KikA is a small bacterial protein, and here it is the target of a nanobody. The site combines a helical stretch bearing methionine, isoleucine and cysteine side chains with neighbouring loops rich in glycine and acidic residues. All structures are modelled, and every effect on binding is a prediction drawn from them, not a measurement.

The target sequence is: MKKLLIPLIAAGSLLYLPASHAEDPCKVIMCMAGKLTGDSGGSECNSAEAAFFNIVKKNKHGFLPNHTKDARKAFLNECPDNGEGGSNQSMISQIISKYGKVRL

The starting nanobody is: QVQLQESGGGLVQPGGSLRLSCAASGTTISSHLMGWYRQAPGKERELVASIFSSGITFYAESVEGRFTISRDNVKNTLYLQMNSLKPEDTAMYYCRDLDTGSWGQGTQVTVSS

The two are predicted to dock like this:
Amino acid sequence: MKKLLIPLIAAGSLLYLPASHAEDPCKVIMCMAGKLTGDSGGSECNSAEAAFFNIVKKNKHGFLPNHTKDARKAFLNECPDNGEGGSNQSMISQIISKYGKVRL
Amino acid sequence: QVQLQESGGGLVQPGGSLRLSCAASGTTISSHLMGWYRQAPGKERELVASIFSSGITFYAESVEGRFTISRDNVKNTLYLQMNSLKPEDTAMYYCRDLDTGSWGQGTQVTVSS
């Protein structure tokens, strides 16, 4: 609440009824980047890491690794990336390369 | 070779302020995800604050409203402004470049009367 102003999203929780995520995609990028490069995230990152790995795609024949990777990448790309002074794409690509198809 | 060097730690009374600096070389912090971590004796290292290349920031709940992360892209330096310091803020503070995984050596902050 204090970190993000809800009016900028123009919606309350009712306006997020379509499939909104439990965690902020930017926080998930931050925590997964820590895991990728040193795994020192501490308890602050437990729910964010769980949110990433809980994105799983399957059908009646089982787990779908490529669809899971694509869904995880799409979620991380919801974090704004204005391009000025850098880009999230390199970090997202590294996270997805290592963890995009991992089923816990 | 990425090098991160922290400074600005010290002994301060409760309610006091400190500004930590992390001078970076071999990397461009404006295009990386940067963070401050801390470790108190006998505890695991924990995230304190972070800043994305876009300027989006995150803070641990224990420091929100008291600490401010910022950067100077010309000096290639990351900052942590620490206000309203409490004894529980006593720790070694580390700068980290999350894109490369590099750590600084740390700077000690001690909050004690």
């Amino acid at each position: 609440m204090k970190k993000l102003l809800i009016p900028l999203i123009a919606a309350g929780s009712l306006l997020y009824l379509p499939a909104s995520h439990a965690e902020d995609p930017c926080k998930v990028i931050m925590c997964m980047a820590g895991k990728l490069t040193g795994d020192s995230g501490g308890s602050e990152c437990n729910s964010a890491e769980a949110a990433f790995f809980n994105i799983v795609k399957k059908n009646k024949h089982g787990f779908l690794p490529n669809h899971t990777k694509d869904a995880r990448k799409a979620f991380l790309n919801e974090c704004p990336d204005n391009g000025e002074g850098g880009s999230n794409q390199s970090m997202i690509s590294q996270i997805i390369s290592k963890y995009g198809k991992v089923r816990l | 070779q990425v090098q991160l060097q922290e400074s600005g730690g010290g002994l301060v009374q409760p309610g006091g302020s400190l500004r930590l600096s992390c001078a970076a070389s071999g990397t461009t912090i404006s295009s990386h995800l940067m963070g401050w971590y801390r470790q108190a004796p006998g505890k695991e290292r924990e995230l304190v604050a972070s800043i994305f290349s876009s300027g989006i920031t995150f803070y641990a709940e224990s420091v929100e409203g008291r600490f401010t992360i910022s950067r100077d892209n010309v000096k290639n330096t990351l900052y942590l402004q620490m206000n309203s310091l409490k004894p529980e803020d006593t720790a070694m503070y580390y700068c980290r470049d999350l894109d490369t995984g590099s750590w600084g050596q740390g700077t000690q902050v001690t909050v004690s009367s």

Residues are numbered sequentially along each chain, not by an antibody scheme. At the outset, the binder's Leu33, Leu47, Ser50, Phe52 and Phe58 gather around target Met30, while its Arg96 hydrogen-bonds to target Thr37. Each step makes several swaps in the parent, the best design so far, and is judged against it. Swaps always refer to the binder.

The first step makes Phe52→Ser, Ser54→Tyr and Ile56→Val in CDR2, and predicted binding is much weaker. In the parent, Phe52 lies against target Cys26, Ile29 and Met30, Ile56 meets target Pro80, and Ser54 only grazes that loop. Serine probably leaves the nonpolar patch uncovered, but the variant has no reliable pose in which to check this.

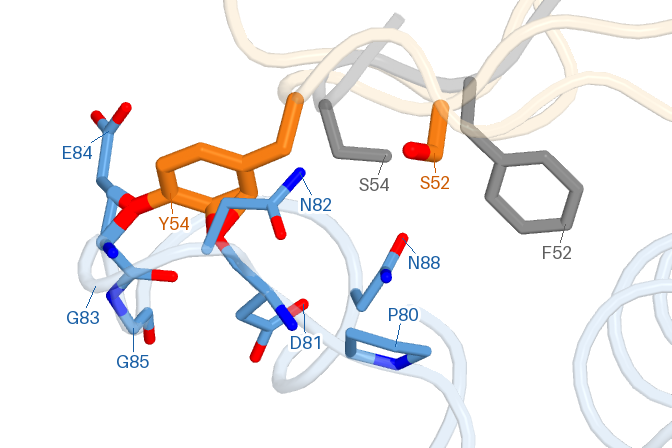
Ser54→Tyr and Phe52→Ser are shown near target Pro80, Asn82 and Asn88, with old side chains in gray, new ones in orange and target residues in blue. In every panel, a dashed line is a polar contact in that particular model; the description keeps to bonds found in a majority of the models.

With Phe52→Trp and the CDR3 swap Gly101→Tyr, the modelled interaction gets much weaker. Tryptophan preserves the aromatic character of position 52 but may be too large for the space beside target Ile29 and Met30. Tyrosine also adds bulk where glycine skimmed target Thr37. No dependable complex emerges to separate these effects.

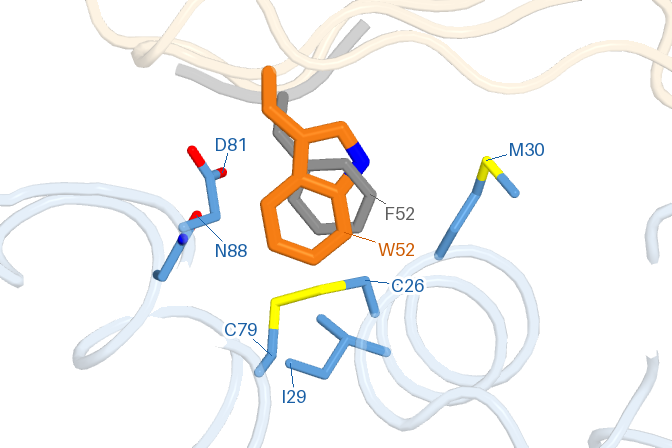
Phe52→Trp is shown with target Cys26, Ile29, Met30 and Cys79.

Phe52→Ile, Ile56→Val and Arg96→Pro together weaken predicted binding and leave the placement uncertain. Isoleucine is nonpolar but lacks the flat face that Phe52 offers the target helix, and valine has less reach toward target Pro80. Proline in CDR3 cannot supply the hydrogen bond that Arg96 makes to target Thr37.

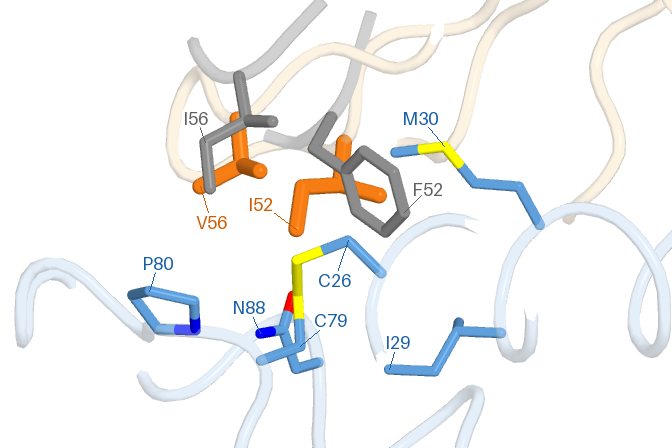
Phe52→Ile and Ile56→Val are shown with target Cys26, Ile29, Met30 and Pro80.

Next come Ser30→Arg in CDR1, Ser53→Met in CDR2 and Gly101→Glu in CDR3, and the modelled interaction gets stronger. Met53 keeps serine's contact with target Gly86 and extends to target Ser87. Glu101 rests against target Thr37, which glycine hardly reached, while Arg30 finds no consistent partner.

Elsewhere, binder Tyr37 gains contact with target Met30, binder Phe52 reaches target Cys79, and framework Arg45 forms a salt bridge with target Asp39, although binder Asp99 loses its packing on target Met91. The longer side chains may help seat the nanobody across the site, but no single swap can take the credit. This variant becomes the parent.

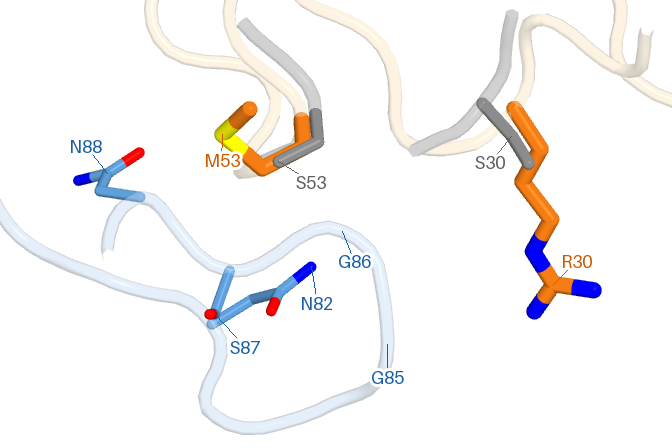
Ser53→Met and Ser30→Arg are shown beside target Gly85, Gly86 and Ser87.

Predicted binding falls sharply with Phe52→Tyr and Ser54→Asn. The parent's Phe52 sits among target Cys26, Ile29, Met30 and Cys79, where an added hydroxyl could be crowded or lack a hydrogen-bond partner. Asparagine replaces a serine at the edge of the interface. Without a trustworthy pose, neither swap can be singled out.

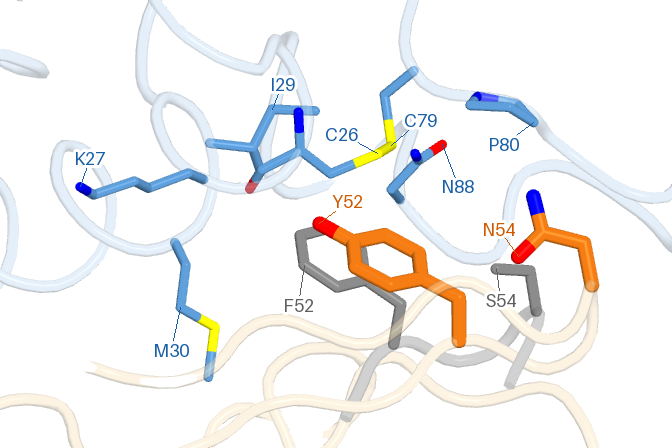
Phe52→Tyr and Ser54→Asn are shown with target Cys26, Ile29, Met30, Cys79 and Pro80.

The following step combines Phe58→Arg, Tyr59→Trp and Leu98→Val, and the modelled interaction is far weaker. In the parent, Phe58 touches target Asp24 and Cys26, Tyr59 brushes target Glu44, and Leu98 in CDR3 covers target Met30 and Ala33. Shorter, branched valine may fail to fill leucine's place, though the variant cannot be positioned well enough to tell.

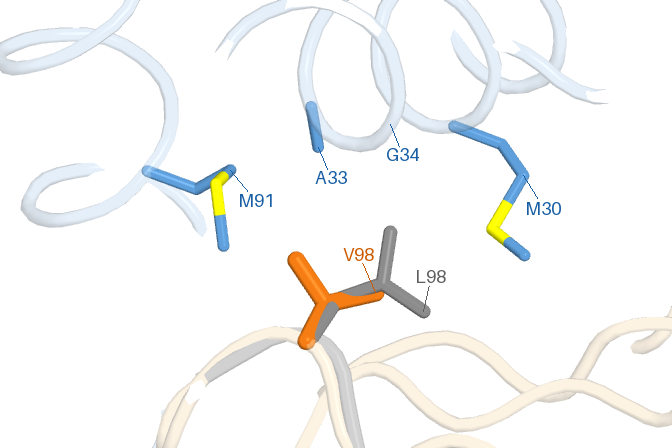
Leu98→Val is shown near target Met30 and Ala33, with the variant laid onto the parent's pose.

Ser54→Thr, Arg96→Lys and Leu98→Val look conservative, yet predicted binding is much weaker, with no settled pose. Arg96 had hydrogen-bonded to target Thr37 and the backbone of target Asp39. Lysine retains the charge but not the broad guanidinium group suited to bridging such acceptors. Valine again shortens the side chain over target Met30, so both CDR3 swaps are plausible causes.

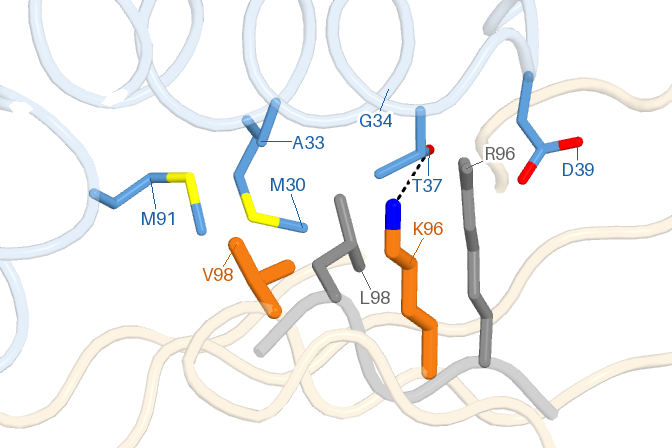
Arg96→Lys and Leu98→Val are shown with target Met30, Ala33, Thr37 and Asp39.

When Met53→Thr, Ile56→Gly and Leu98→Val are combined, the modelled interaction weakens greatly and no convincing complex forms. Each swap removes material from a contact: Met53 lay along target Gly86 and Ser87, Ile56 against target Cys26 and Pro80, and Leu98 against the helix. Val98 has now appeared repeatedly in weaker designs, though never alone.

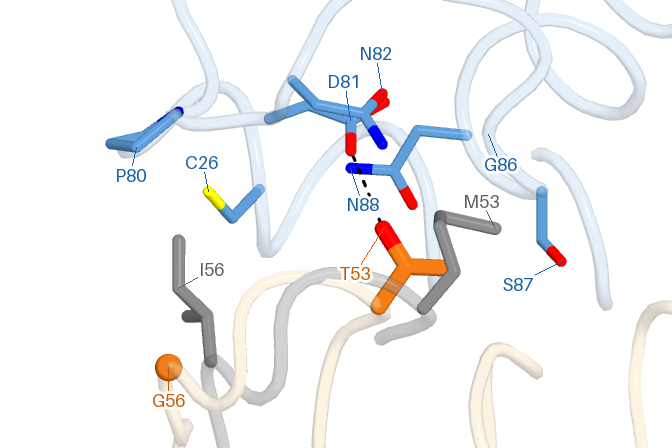
Met53→Thr and Ile56→Gly are shown with target Cys26, Pro80, Gly86 and Ser87.

Pairing Ser54→Asn with Glu101→Gly gives weaker predicted binding. Asn54 does more than serine did, hydrogen-bonding to the backbone of target Pro80 and leaning on target Asn82. Gly101, however, gives up most of the contact with target Thr37. Binder Tyr37 also loses target Met30 and Gly41, and binder Glu44 loses target Gly42. These losses appear to outweigh the local gain, suggesting that Glu101 helps hold the framework side of the interface in place.

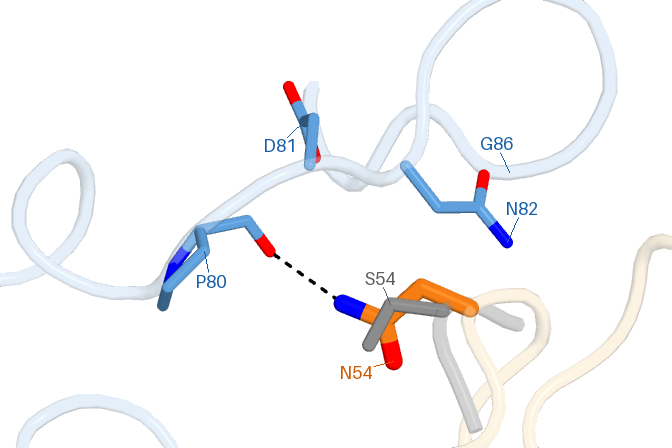
Ser54→Asn is shown beside target Pro80, Asp81 and Asn82.

Phe58→Tyr, Arg96→Glu and Leu98→Ser make the modelled interaction much weaker. Glutamate puts a negative charge where arginine bonded to the backbone of target Asp39, itself acidic. Serine removes nonpolar cover from target Met30 and Ala33, and tyrosine adds a hydroxyl near target Asp24. The CDR3 swaps seem the likelier culprits, but the pose is too uncertain to confirm it.

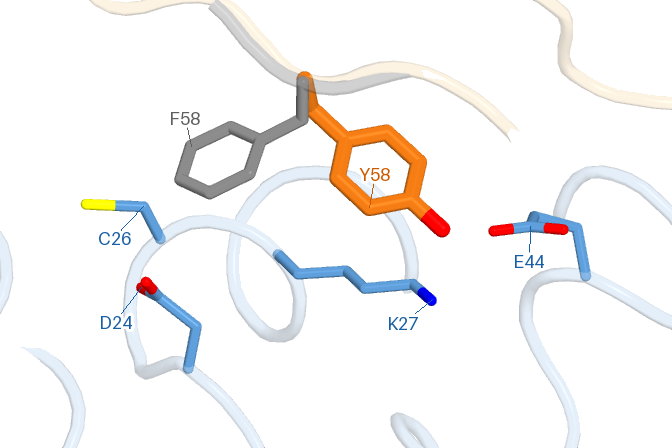
Phe58→Tyr is shown near target Asp24, Cys26 and Lys27, with the variant laid onto the parent's pose.

A large drop in predicted binding also follows Phe52→Ala, Arg96→Ser and Leu98→Phe. Alanine strips the ring from the patch around target Ile29, and serine is probably too short to reach target Thr37 and Asp39. Phenylalanine may crowd target Met30 and Ala33 where leucine fitted. The model finds no secure placement.

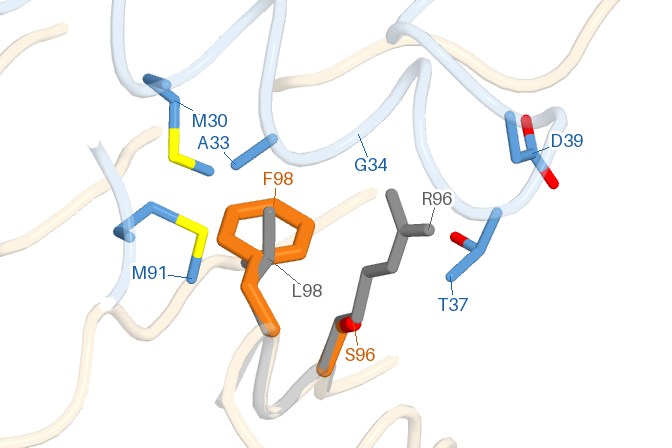
Leu98→Phe and Arg96→Ser are shown near target Met30, Ala33, Thr37 and Asp39, with the variant laid onto the parent's pose.

With Ser54→Asn and Phe58→Arg, the modelled interaction gets much stronger. Asn54 again bonds to the backbone of target Pro80 and touches target Asn82. Arg58 preserves phenylalanine's contacts with target Asp24 and Cys26 and adds a salt bridge to Asp24, its long chain supplying packing while its tip complements the charge. Farther away, binder Leu33 reaches target Met91, binder Leu47 meets target Cys45, and binder Arg45 makes a backbone-to-backbone hydrogen bond with target Gly42.

Both swaps occurred earlier in weaker designs, which shows how companions can mask a useful residue. Their separate contributions remain unknown, and the pair is carried forward in the new parent.

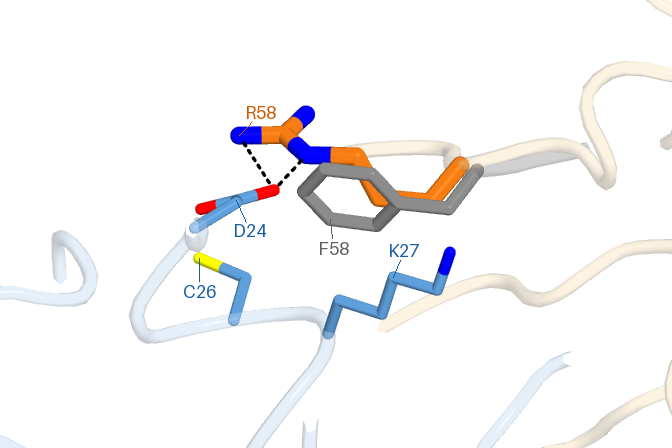
Phe58→Arg is shown with target Asp24, Cys26 and Lys27.

Ile56→Pro and Leu98→Pro leave predicted binding far weaker. Isoleucine had spanned target Cys26 and Pro80, and leucine had covered target Met30 and Ala33. Proline offers less reach, restricts the backbone and removes an amide hydrogen, so it may distort both CDR2 and CDR3. No reliable pose is obtained.

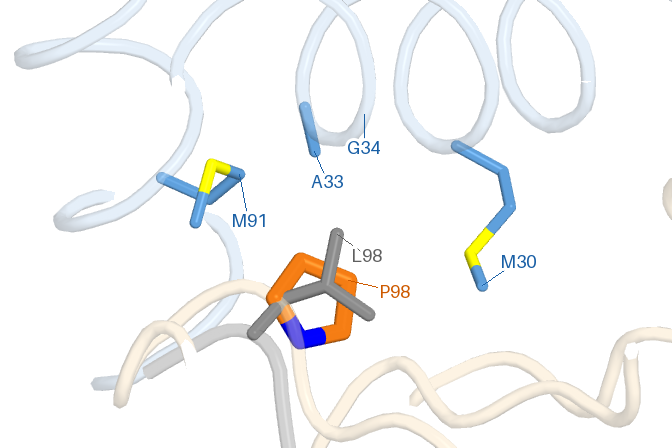
Leu98→Pro is shown with target Met30, Ala33, Gly34 and Met91.

Arg30→Ser, Met53→Ser and Glu101→Gly restore the starting residues at these positions, and the modelled interaction gets much weaker. In the current parent Arg30 forms a salt bridge with target Glu84, which serine cannot maintain. Ser53 trades contact with target Ser87 for a hydrogen bond to the backbone of target Gly86, and Gly101 scarcely reaches target Thr37.

Although binder Phe52 picks up target Asn88, binder Leu33 loses target Met91, binder Arg45 loses its salt bridge to target Asp39, and binder Arg96 loses a backbone bond to target Gly34. As a group, the three longer residues still matter with Asn54 and Arg58 present.

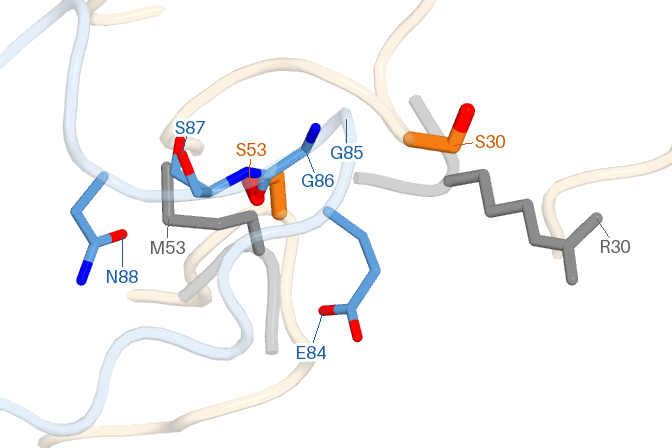
Met53→Ser and Arg30→Ser are shown beside target Glu84, Gly86 and Ser87.

Predicted binding is much weaker after Ser31→Tyr, Asn54→Ile and Ile56→Val, and the arrangement of the complex is unresolved. Isoleucine has no side-chain donor to replace asparagine's bond to the backbone of target Pro80. Valine trims the adjacent contact with target Cys26 and Pro80, and tyrosine adds a large ring where Ser31 only skirted target Gly86.

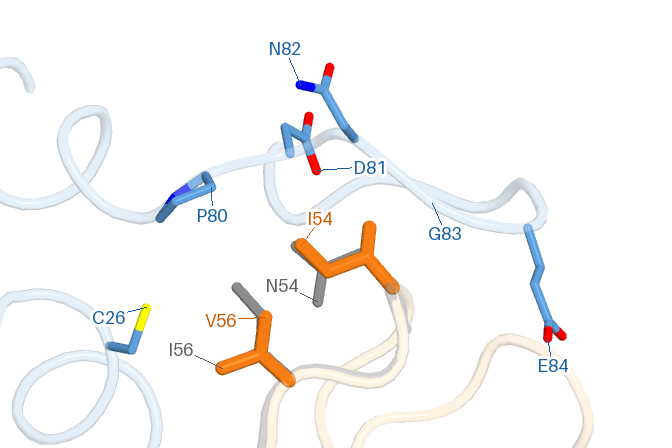
Asn54→Ile and Ile56→Val are shown near target Cys26, Pro80 and Asn82, with the variant laid onto the parent's pose.

For Leu33→Arg, Tyr59→Phe and Asp99→Leu, the modelled interaction is far weaker. Leu33 in CDR1 lies against target Met30 and Met91, nonpolar surroundings that would compensate poorly for a buried charge. Tyr59 has no lasting target contact and Asp99 only grazes target Met91. Arginine is therefore the main suspect, though no credible pose supports the inference.

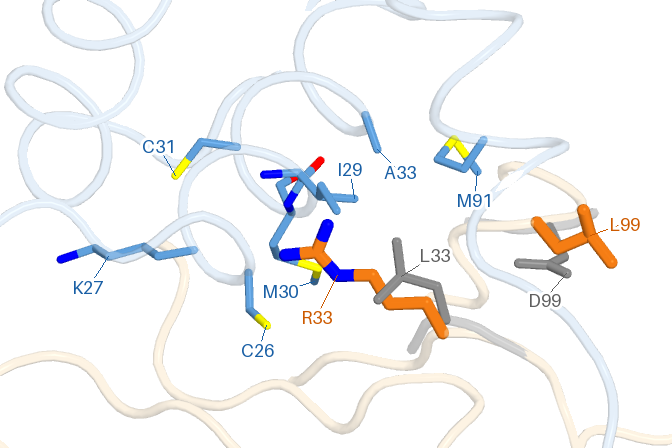
Leu33→Arg and Asp99→Leu are shown near target Met30, Ala33 and Met91, with the variant laid onto the parent's pose.

Ser50→Tyr with Phe52→Leu greatly weakens predicted binding. Tyr50 keeps serine's contact with target Met30 and adds target Lys27, but Leu52 retains only target Cys26, losing Ile29. Binder Tyr37 parts from target Gly41, binder Met53 from target Ser87, and binder Arg45 loses its salt bridge to target Asp39. Such scattered losses suggest that redistributing bulk at the centre shifts the whole nanobody.

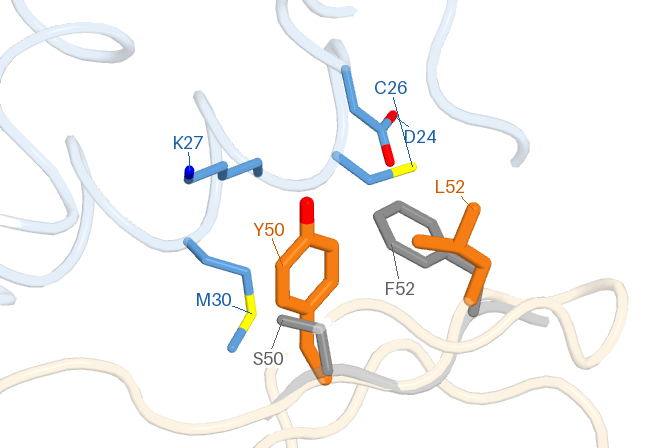
Phe52→Leu and Ser50→Tyr are shown with target Cys26, Lys27 and Met30, with the parent laid onto the variant's pose.

The modelled interaction weakens sharply under Phe52→Ile, Met53→Ser and Arg96→Val, with no well-defined pose. These swaps remove the ring against target Cys26 and Ile29 and shorten the side chain beside target Ser87. Valine also cannot reproduce arginine's hydrogen bonds to target Thr37 and the backbones of target Gly34 and Asp39.

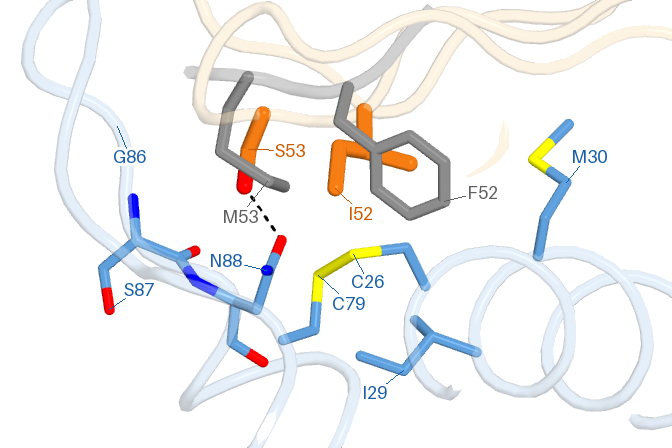
Met53→Ser and Phe52→Ile are shown with target Cys26, Ile29, Gly86 and Ser87.

Leu98→Ile and Asp99→Met give much weaker predicted binding. Isoleucine matches leucine in size but branches closer to the backbone, which may spoil the fit on target Met30 and Ala33. Methionine replaces an aspartate that hardly meets target Met91 but could influence the shape of CDR3. With no dependable pose, the contacts do not explain so large a loss.

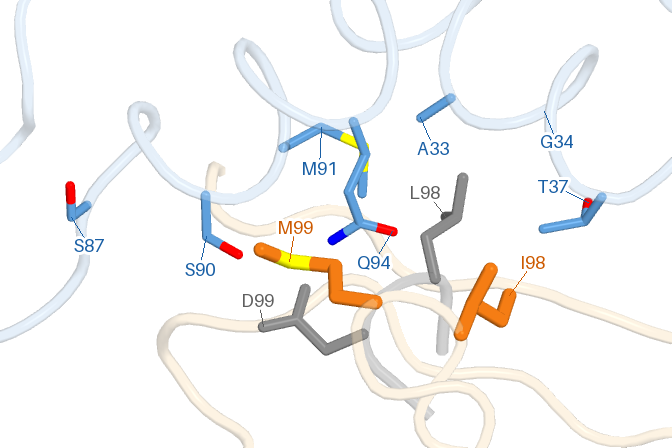
Leu98→Ile and Asp99→Met are shown with target Ala33, Thr37 and Met91.

The best design carries Ser30→Arg, Ser53→Met, Ser54→Asn, Phe58→Arg and Gly101→Glu. Its interface is confidently modelled, and its predicted binding is much stronger than that of the starting nanobody.

Its sequence is: QVQLQESGGGLVQPGGSLRLSCAASGTTIRSHLMGWYRQAPGKERELVASIFMNGITRYAESVEGRFTISRDNVKNTLYLQMNSLKPEDTAMYYCRDLDTESWGQGTQVTVSS

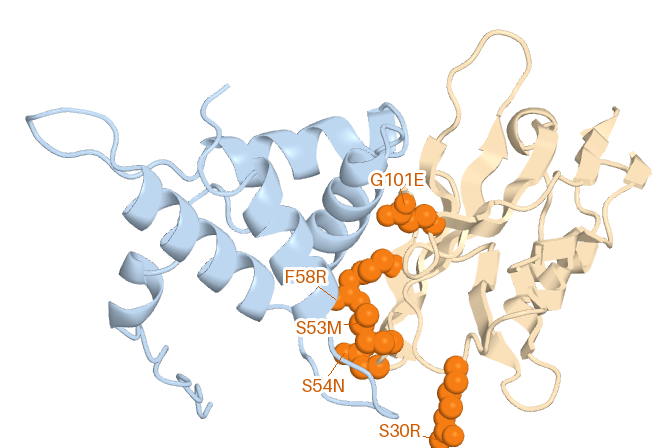
The final complex is shown with the target in pale blue, the binder in pale orange and the side chains that differ from the start as orange spheres.

Against KikA, the predictions favor a closely fitted, largely nonpolar centre. Binder Leu33, Tyr37, Leu47, Ser50 and Leu98 surround target Met30, Phe52 covers target Cys26 and Ile29, and Ile56 spans target Cys26 and Pro80. Every variant replacing Phe52, Ile56, Leu98 or Arg96 has weaker predicted binding, even with similar side chains, although each also carries other swaps.

Around that centre, the models favor binder arginines at 30, 45 and 58, facing target Glu84, Asp39 and Asp24 respectively, and Arg96 bonding to target Thr37 and nearby backbone. They also favor a side-chain hydrogen-bond donor such as Asn54 for the backbone of target Pro80, and the reach of Met53 and Glu101 toward target Ser87 and Thr37. They argue against charge at binder position 33, extra bulk at 50, prolines in the contacting loops, and shortening the side chains that hold the edges of the interface.